# Side-chain replacements in a minibinder against glutaredoxin

The target is glutaredoxin: MDYTPEAGSITMFSTSWCGYCRRLKSQLDAQGIGYTEINIEEVEGTAELVASLNGGNQTVPTVIFPDGTSATNPSAAEVRSRVAA

The starting minibinder is: GPPPYSIEELLSNPSGDLSPREKRARYEEETRLIARFAAAGDRRRLAIVRQQFEIFLDRLRAALQ

Modelled complex:
Amino acid sequence: MDYTPEAGSITMFSTSWCGYCRRLKSQLDAQGIGYTEINIEEVEGTAELVASLNGGNQTVPTVIFPDGTSATNPSAAEVRSRVAA
Amino acid sequence: GPPPYSIEELLSNPSGDLSPREKRARYEEETRLIARFAAAGDRRRLAIVRQQFEIFLDRLRAALQ
């Protein structure tokens, strides 16, 4: 599965109990930045994908940018900067 | 060398992405989740939230320096 987002948006891997994920979503909403949320406890294979991006840990939020690069627990400012690149 | 920063020093620092109020709320939420998942024996979720907590603390430490 290819989770690379369309230009101008991000893919965010999350869980339903993730406080950092809720805060990041709230900040992105306020800034008008689009995202597709993928819950790693609900979508098969995605926890393993996130672990591969994070040195073996299923750390959330993990974000994929339109250029295919990723970030672990990024700030909203980092997301804004990298989604616009 | 000098001792590491106390939790109060980390949480009360106004610098960074979070206000002191937000830092305290995040700290309380993360420690509560750690305690809950540890009590439940939920090793997978415990590993996830522990790493999130370490990242949170590292960012607070970085904001002091």
């Amino acid at each position: 599965m290819d989770y690379t987002p369309e230009a101008g948006s991000i893919t965010m891997f999350s869980t339903s109990w993730c406080g950092y994920c809720r805060r990041l979503k709230s900040q992105l909403d306020a800034q008008g930045i689009g995202y597709t949320e993928i819950n790693i406890e609900e979508v098969e294979g995605t926890a393993e994908l996130v672990a591969s991006l994070n040195g073996g840990n299923q750390t959330v939020p993990t974000v994929i940018f339109p250029d295919g690069t990723s970030a672990t627990n990024p700030s909203a400012a980092e997301v804004r900067s990298r989604v616009a690149a | 060398g000098p001792p590491p920063y106390s939790i109060e020093e980390l949480l009360s620092n106004p610098s960074g992405d979070l206000s002191p109020r937000e830092k305290r709320a995040r700290y309380e939420e993360e420690t509560r989740l750690i305690a809950r998942f540890a009590a439940a024996g939920d090793r997978r979720r415990l590993a996830i939230v522990r790493q999130q907590f370490e990242i949170f603390l590292d960012r607070l430490r970085a904001a002091l320096q």

Nothing here comes from a binding experiment; every structure and every effect is a computed prediction.

## Step 1: R45M

In the model, R45M makes the binder less sticky toward the target. It trades a positive charge on the binder's helix 3 for a flexible, nonpolar side chain. Neither version can be placed reliably on the target, so contacts cannot explain the drop. The starting design remains the current lead.

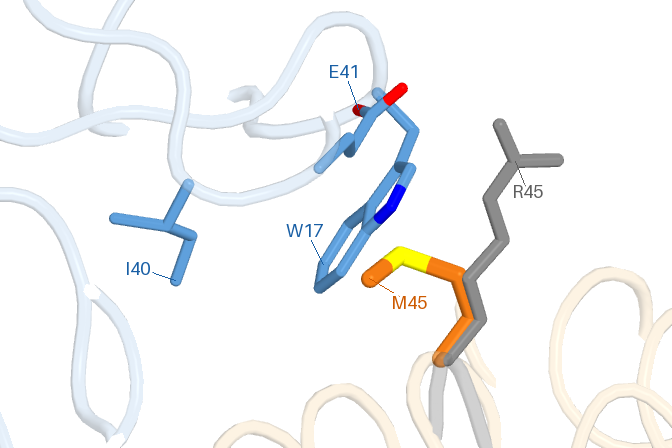
R45M near target Trp17, Ile40 and Glu41, with the old binder overlaid on the new pose, the old side chain in gray, the new one in orange and target residues in blue. Dashes in these pictures mark polar contacts in a single prediction; only those that persist from model to model count as bonds in the text.

## Step 2: L18E

Introducing L18E leaves the binder's predicted affinity about where it was. A leucine in a binder loop becomes an acid, but the binding mode is uncertain both before and after, so this says little about what the position prefers. The replacement is not kept.

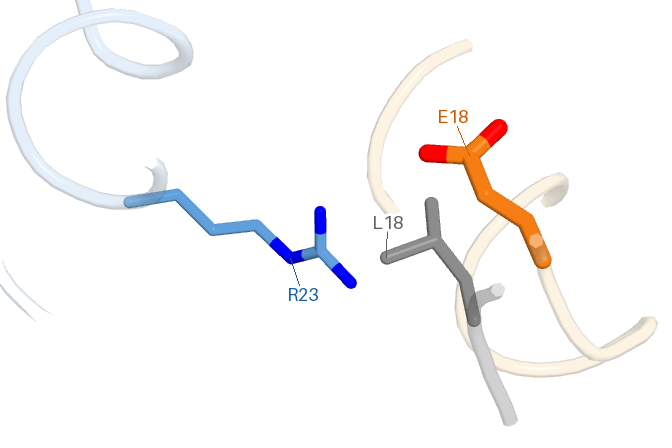
L18E shown with target Arg23.

## Step 3: R45Y

The complex bearing R45Y is predicted to be looser than with the current lead. Again there is no trustworthy docking to inspect. Since both methionine and tyrosine do worse than the binder's Arg45, its charge may be what matters, and the arginine stays.

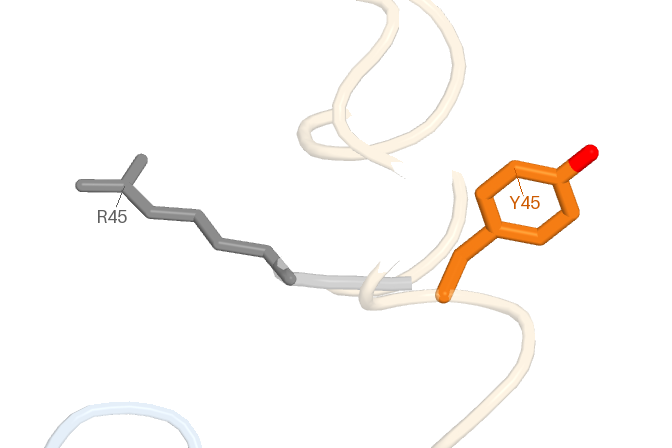
R45Y with the old binder overlaid on the new pose and no target residue near enough to draw.

## Step 4: Q51D/R59K

Computed against the current lead, Q51D/R59K comes out flat for binding. On the binder's helix 3, an amide becomes a shorter acid and one basic residue replaces another. With neither design settling into a clear orientation, I can't tell whether both replacements are harmless or cancel out. Neither is carried forward.

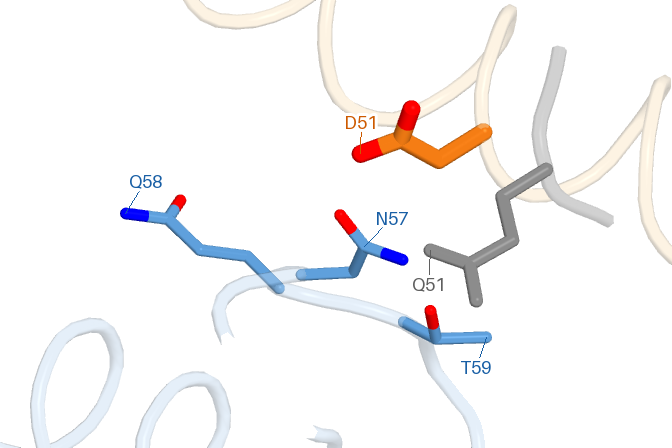
Q51D shown with target Asn57, Gln58 and Thr59.

## Step 5: E30Q

The predicted effect of E30Q on binding is neutral. It removes a negative charge from the binder's helix 2 while preserving the side chain's size. Glu30 has no dependable placement against the target, and Gln30 makes no lasting contact with it. The current lead is unchanged.

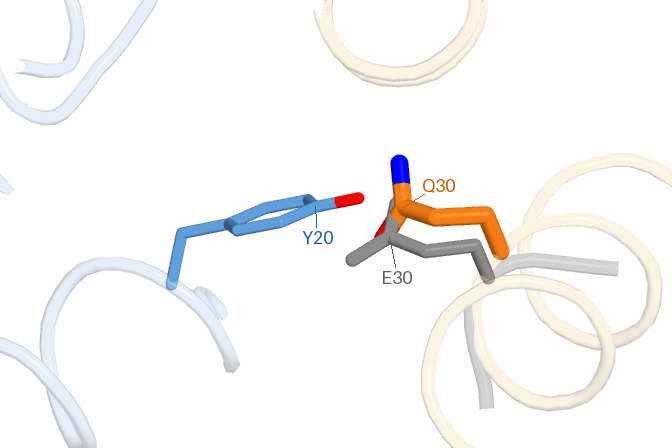
E30Q shown with target Tyr20.

## Step 6: F37V/I48Y

F37V/I48Y renders the modelled binder less sticky. Its helix 2 loses an aromatic ring while helix 3 gains one. Both complexes are too uncertain to supply a structural reason, and this step alone cannot divide the blame. The pair is dropped.

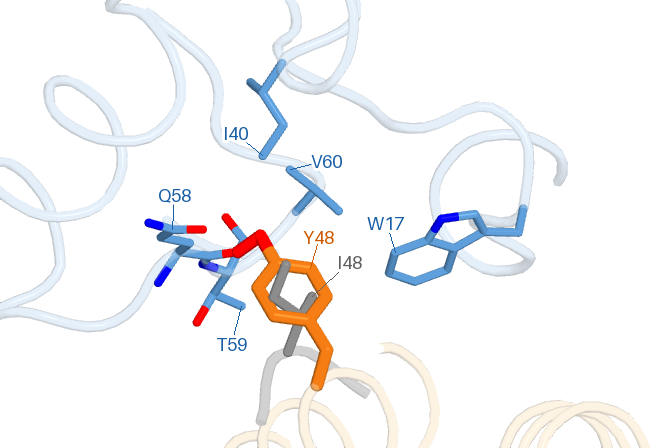
I48Y shown with target Trp17, Ile40, Gln58, Thr59 and Val60.

## Step 7: E30V/F37Y

Introducing E30V/F37Y lowers the predicted affinity. Both sit on the binder's helix 2, where an acid becomes a small branched hydrophobe and a phenyl ring acquires a hydroxyl. Neither design docks convincingly, so the cause stays open and the starting design still leads.

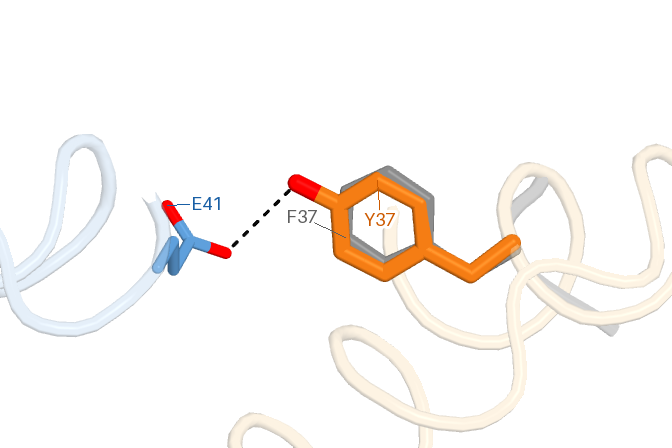
F37Y near target Glu41, with the old binder overlaid on the new pose.

## Step 8: F37V

With F37V alone, the complex is expected to be about as tight as with the current lead. The binder's Phe37 has no reliable contacts to compare, and Val37 does not consistently reach the target. This suggests that the loss in step 6 comes from I48Y, either by itself or in combination. Phe37 is retained.

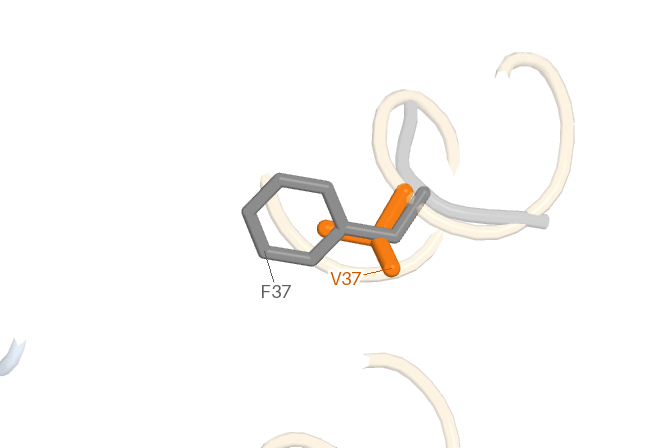
F37V with the old binder overlaid on the new pose and no target residue within drawing distance.

## Step 9: R26L

Computed against the current lead, R26L is positive for binding. With Arg26 on helix 2, the binder has no well-defined place on the target. With Leu26 it has one, and the leucine rests against target Tyr20.

A plausible reading is that a nonpolar side chain covers the tyrosine ring without the cost of burying a charge. Target Arg23 lies about a turn along the same helix as Tyr20, so removing the binder's arginine may also relieve repulsion. The R26L design becomes the current lead.

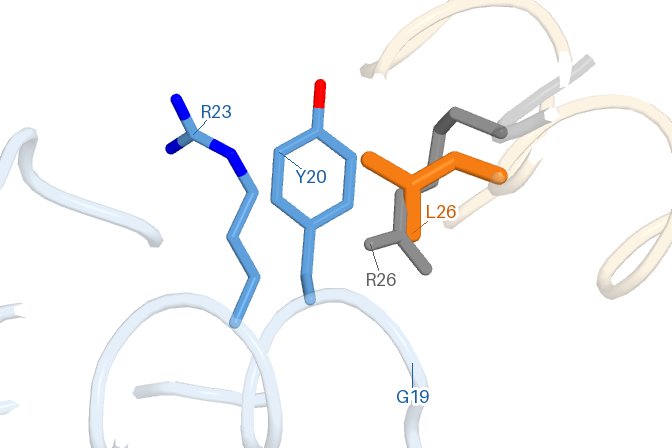
R26L shown with target Gly19, Tyr20 and Arg23.

## Step 10: E22Y/E29Y

The effect of E22Y/E29Y, judged against the current lead, is a reduction in predicted binding. Both glutamates on the binder's helix 2 form salt bridges, Glu22 with target Arg23 and Glu29 with target Arg22. Binder Tyr22 still lies against Arg23 but cannot pair with its charge. Binder Tyr29 instead contacts target Trp17 and Gly19 and hydrogen-bonds to the Trp17 backbone.

The new contacts apparently fail to pay for the lost charge pairing, although the two replacements are not tested separately. Both glutamates stay.

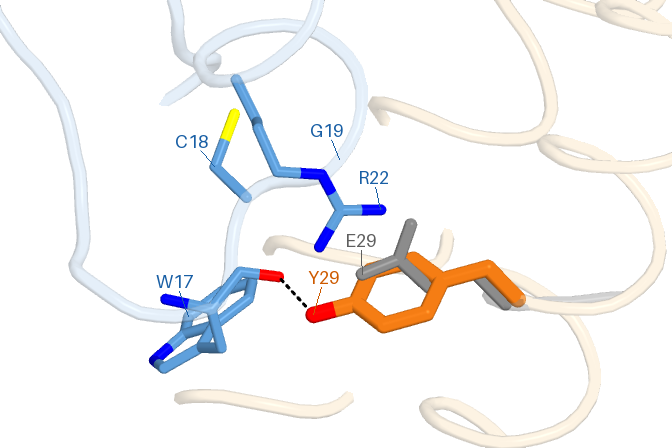
E29Y shown with target Trp17, Cys18, Gly19 and Arg22.

## Step 11: L33V

L33V leaves the binder less sticky in the prediction. Leu33, on the binder's helix 2, sits against target Trp17, and the shorter valine loses steady contact with the target.

Other contacts appear: binder Glu30 meets target Tyr20, binder Gln51 hydrogen-bonds to target Thr59, and binder Gln52 makes a backbone hydrogen bond with target Asn73. These seem not to make up for uncovering part of the tryptophan, and Leu33 is kept.

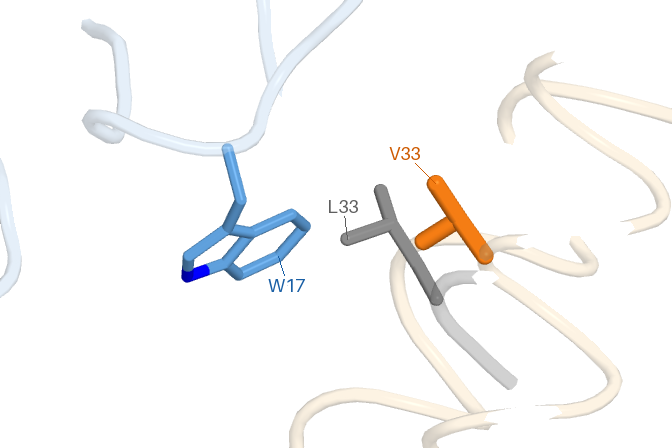
L33V shown with target Trp17.

## Step 12: L33I

Putting L33I into the binder also lowers its predicted affinity. Isoleucine is the same size as leucine, yet it only grazes target Trp17. The Gln51 and Gln52 hydrogen bonds from step 11 appear again, and binder Ile55 meets target Thr72, without rescuing the design.

Valine and isoleucine both branch next to the backbone, whereas leucine branches one carbon farther out and is more comfortable in a helix. That suggests shape matters here as well as hydrophobicity. The current lead keeps Leu33.

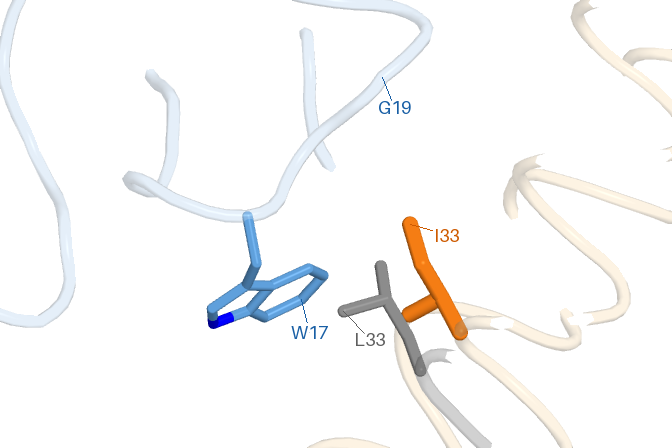
L33I shown with target Trp17 and Gly19.

## Step 13: L18Y

The complex bearing L18Y is predicted to be about as tight as with the current lead. Leu18 in the binder's loop touches target Tyr20 and Arg23, while Tyr18 touches only Arg23. Meanwhile binder Glu30 picks up contact with Tyr20, which may offset the loss. The replacement is not carried forward.

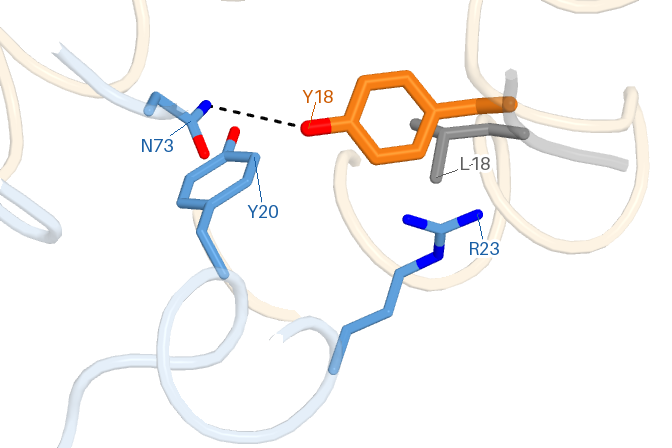
L18Y shown with target Tyr20, Arg23 and Asn73.

## Step 14: L26F/V49A

Computed against the current lead, L26F/V49A is strongly positive for binding. Binder Phe26 keeps the leucine's contact with target Tyr20 and extends to Gly19. Glycine leaves the helix backbone exposed, which can make a good seat for a flat ring. On the binder's helix 3, Val49 lies against target Trp17, whereas Ala49 hardly reaches it.

The surrounding contacts shift too. Binder Asp17 gains a salt bridge with target Arg23, and binder Arg59 gains a hydrogen bond to target Asn73. Binder Glu22 stops packing against Arg23, and binder Glu29 loses its salt bridge with target Arg22, so that bridge looks dispensable here.

It is tempting to credit the phenylalanine, but the smaller alanine might also let the binder settle differently, and no variant separates them. Both go into the new current lead.

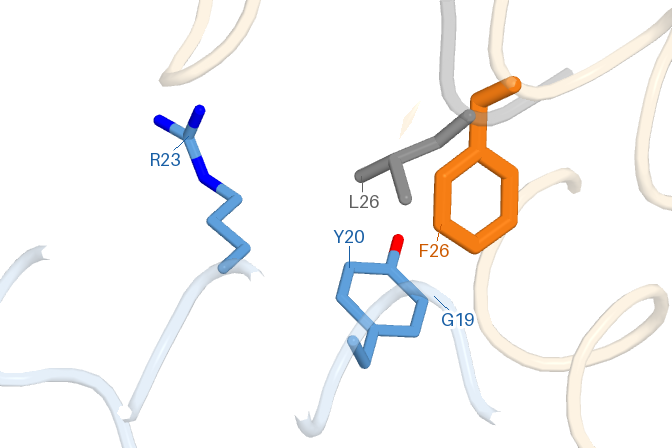
L26F shown with target Gly19, Tyr20 and Arg23.

## Step 15: L18M

The predicted effect of L18M on binding is an improvement. In the current lead, binder Leu18 now contacts only target Arg23, while Met18 reaches both Arg23 and Tyr20. Methionine is longer, unbranched and flexible, and its sulfur interacts well with aromatic rings, which probably helps it span the two.

Elsewhere on the binder, Phe26 adds contact with target Arg23, Gln52 hydrogen-bonds to the backbone of target Tyr20, and Arg59 leans on that same tyrosine. Binder Arg45 gives up its packing against target Glu41. The interface seems to close around Tyr20, and this design becomes the current lead.

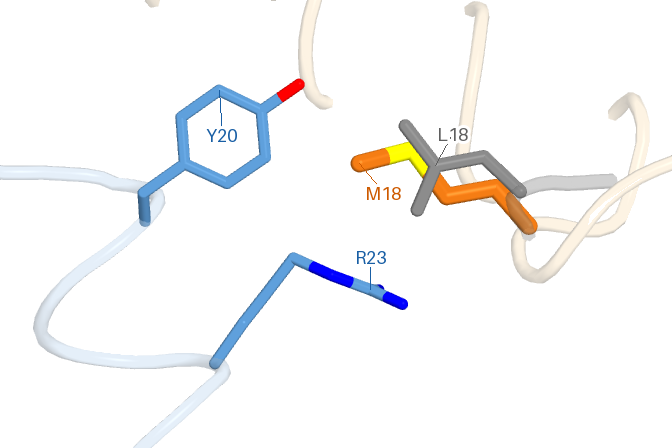
L18M shown with target Tyr20 and Arg23.

## Step 16: M18E

In the model, M18E makes the binder far less sticky. Binder Glu18 still lies against target Arg23, but forms no salt bridge with it and loses the methionine's contact with Tyr20. The salt bridges from binder Asp17 and Glu22 to Arg23 disappear, as does the hydrogen bond from binder Gln52 to the Tyr20 backbone. Binder Arg45 regains its packing against target Glu41.

An acid beside an arginine looks attractive, but this arginine already has acidic partners, and another may repel them while stripping nonpolar cover from Tyr20. Glutamate at this position is neutral in step 2, perhaps because that design has no settled interface to disrupt. Met18 stays.

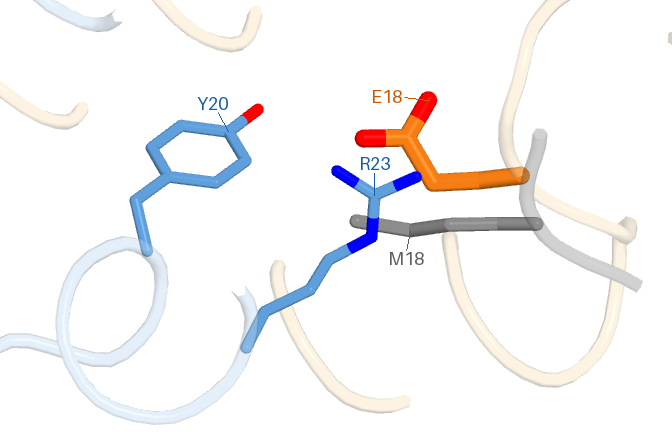
M18E shown with target Tyr20 and Arg23.

## The resulting design

The best design overall comes from step 15 and differs from the start by L18M/R26F/V49A. It is predicted to bind far better than the starting minibinder, and its interface is modelled with confidence.

Its sequence is: GPPPYSIEELLSNPSGDMSPREKRAFYEEETRLIARFAAAGDRRRLAIARQQFEIFLDRLRAALQ

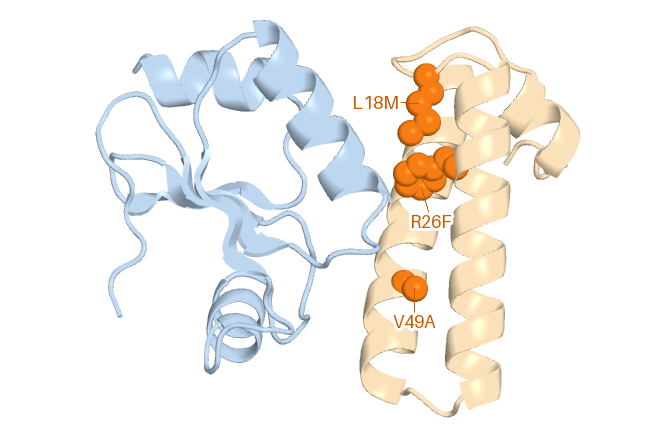
The whole complex, with the target in pale blue, the binder in pale orange and the side chains that differ from the start as orange spheres.

## What this target wants from a binder

The predictions favor nonpolar cover over target Gly19, Tyr20 and Arg23. On the binder, that means a flexible methionine at 18 and a hydrophobe at 26, with phenylalanine alongside Ala49 the best combination tried. Binder Ile55, Phe56 and Arg59 complete the packing around Tyr20.

Target Trp17 is the other aromatic anchor, contacted by binder Leu33, Phe37, Arg45 and Ile48. The clearest preference there is for leucine at 33.

Around these patches, the favored design pairs charges: binder Asp17 and Glu22 with target Arg23, and binder Arg45 with target Glu41. Hydrogen bonds run from binder to target through Arg44 to Gln58, Gln51 to Asn57 and Thr59, Gln52 to the Tyr20 and Val60 backbones, and Arg59 to Asn73, though none is tested individually.

The predictions argue against arginine at binder position 26, valine or isoleucine at 33, methionine or tyrosine at 45, and tyrosines at 22 and 29 together. Tyrosine at 48 is suspect as well. Once the interface has formed, they weigh most heavily against glutamate at 18.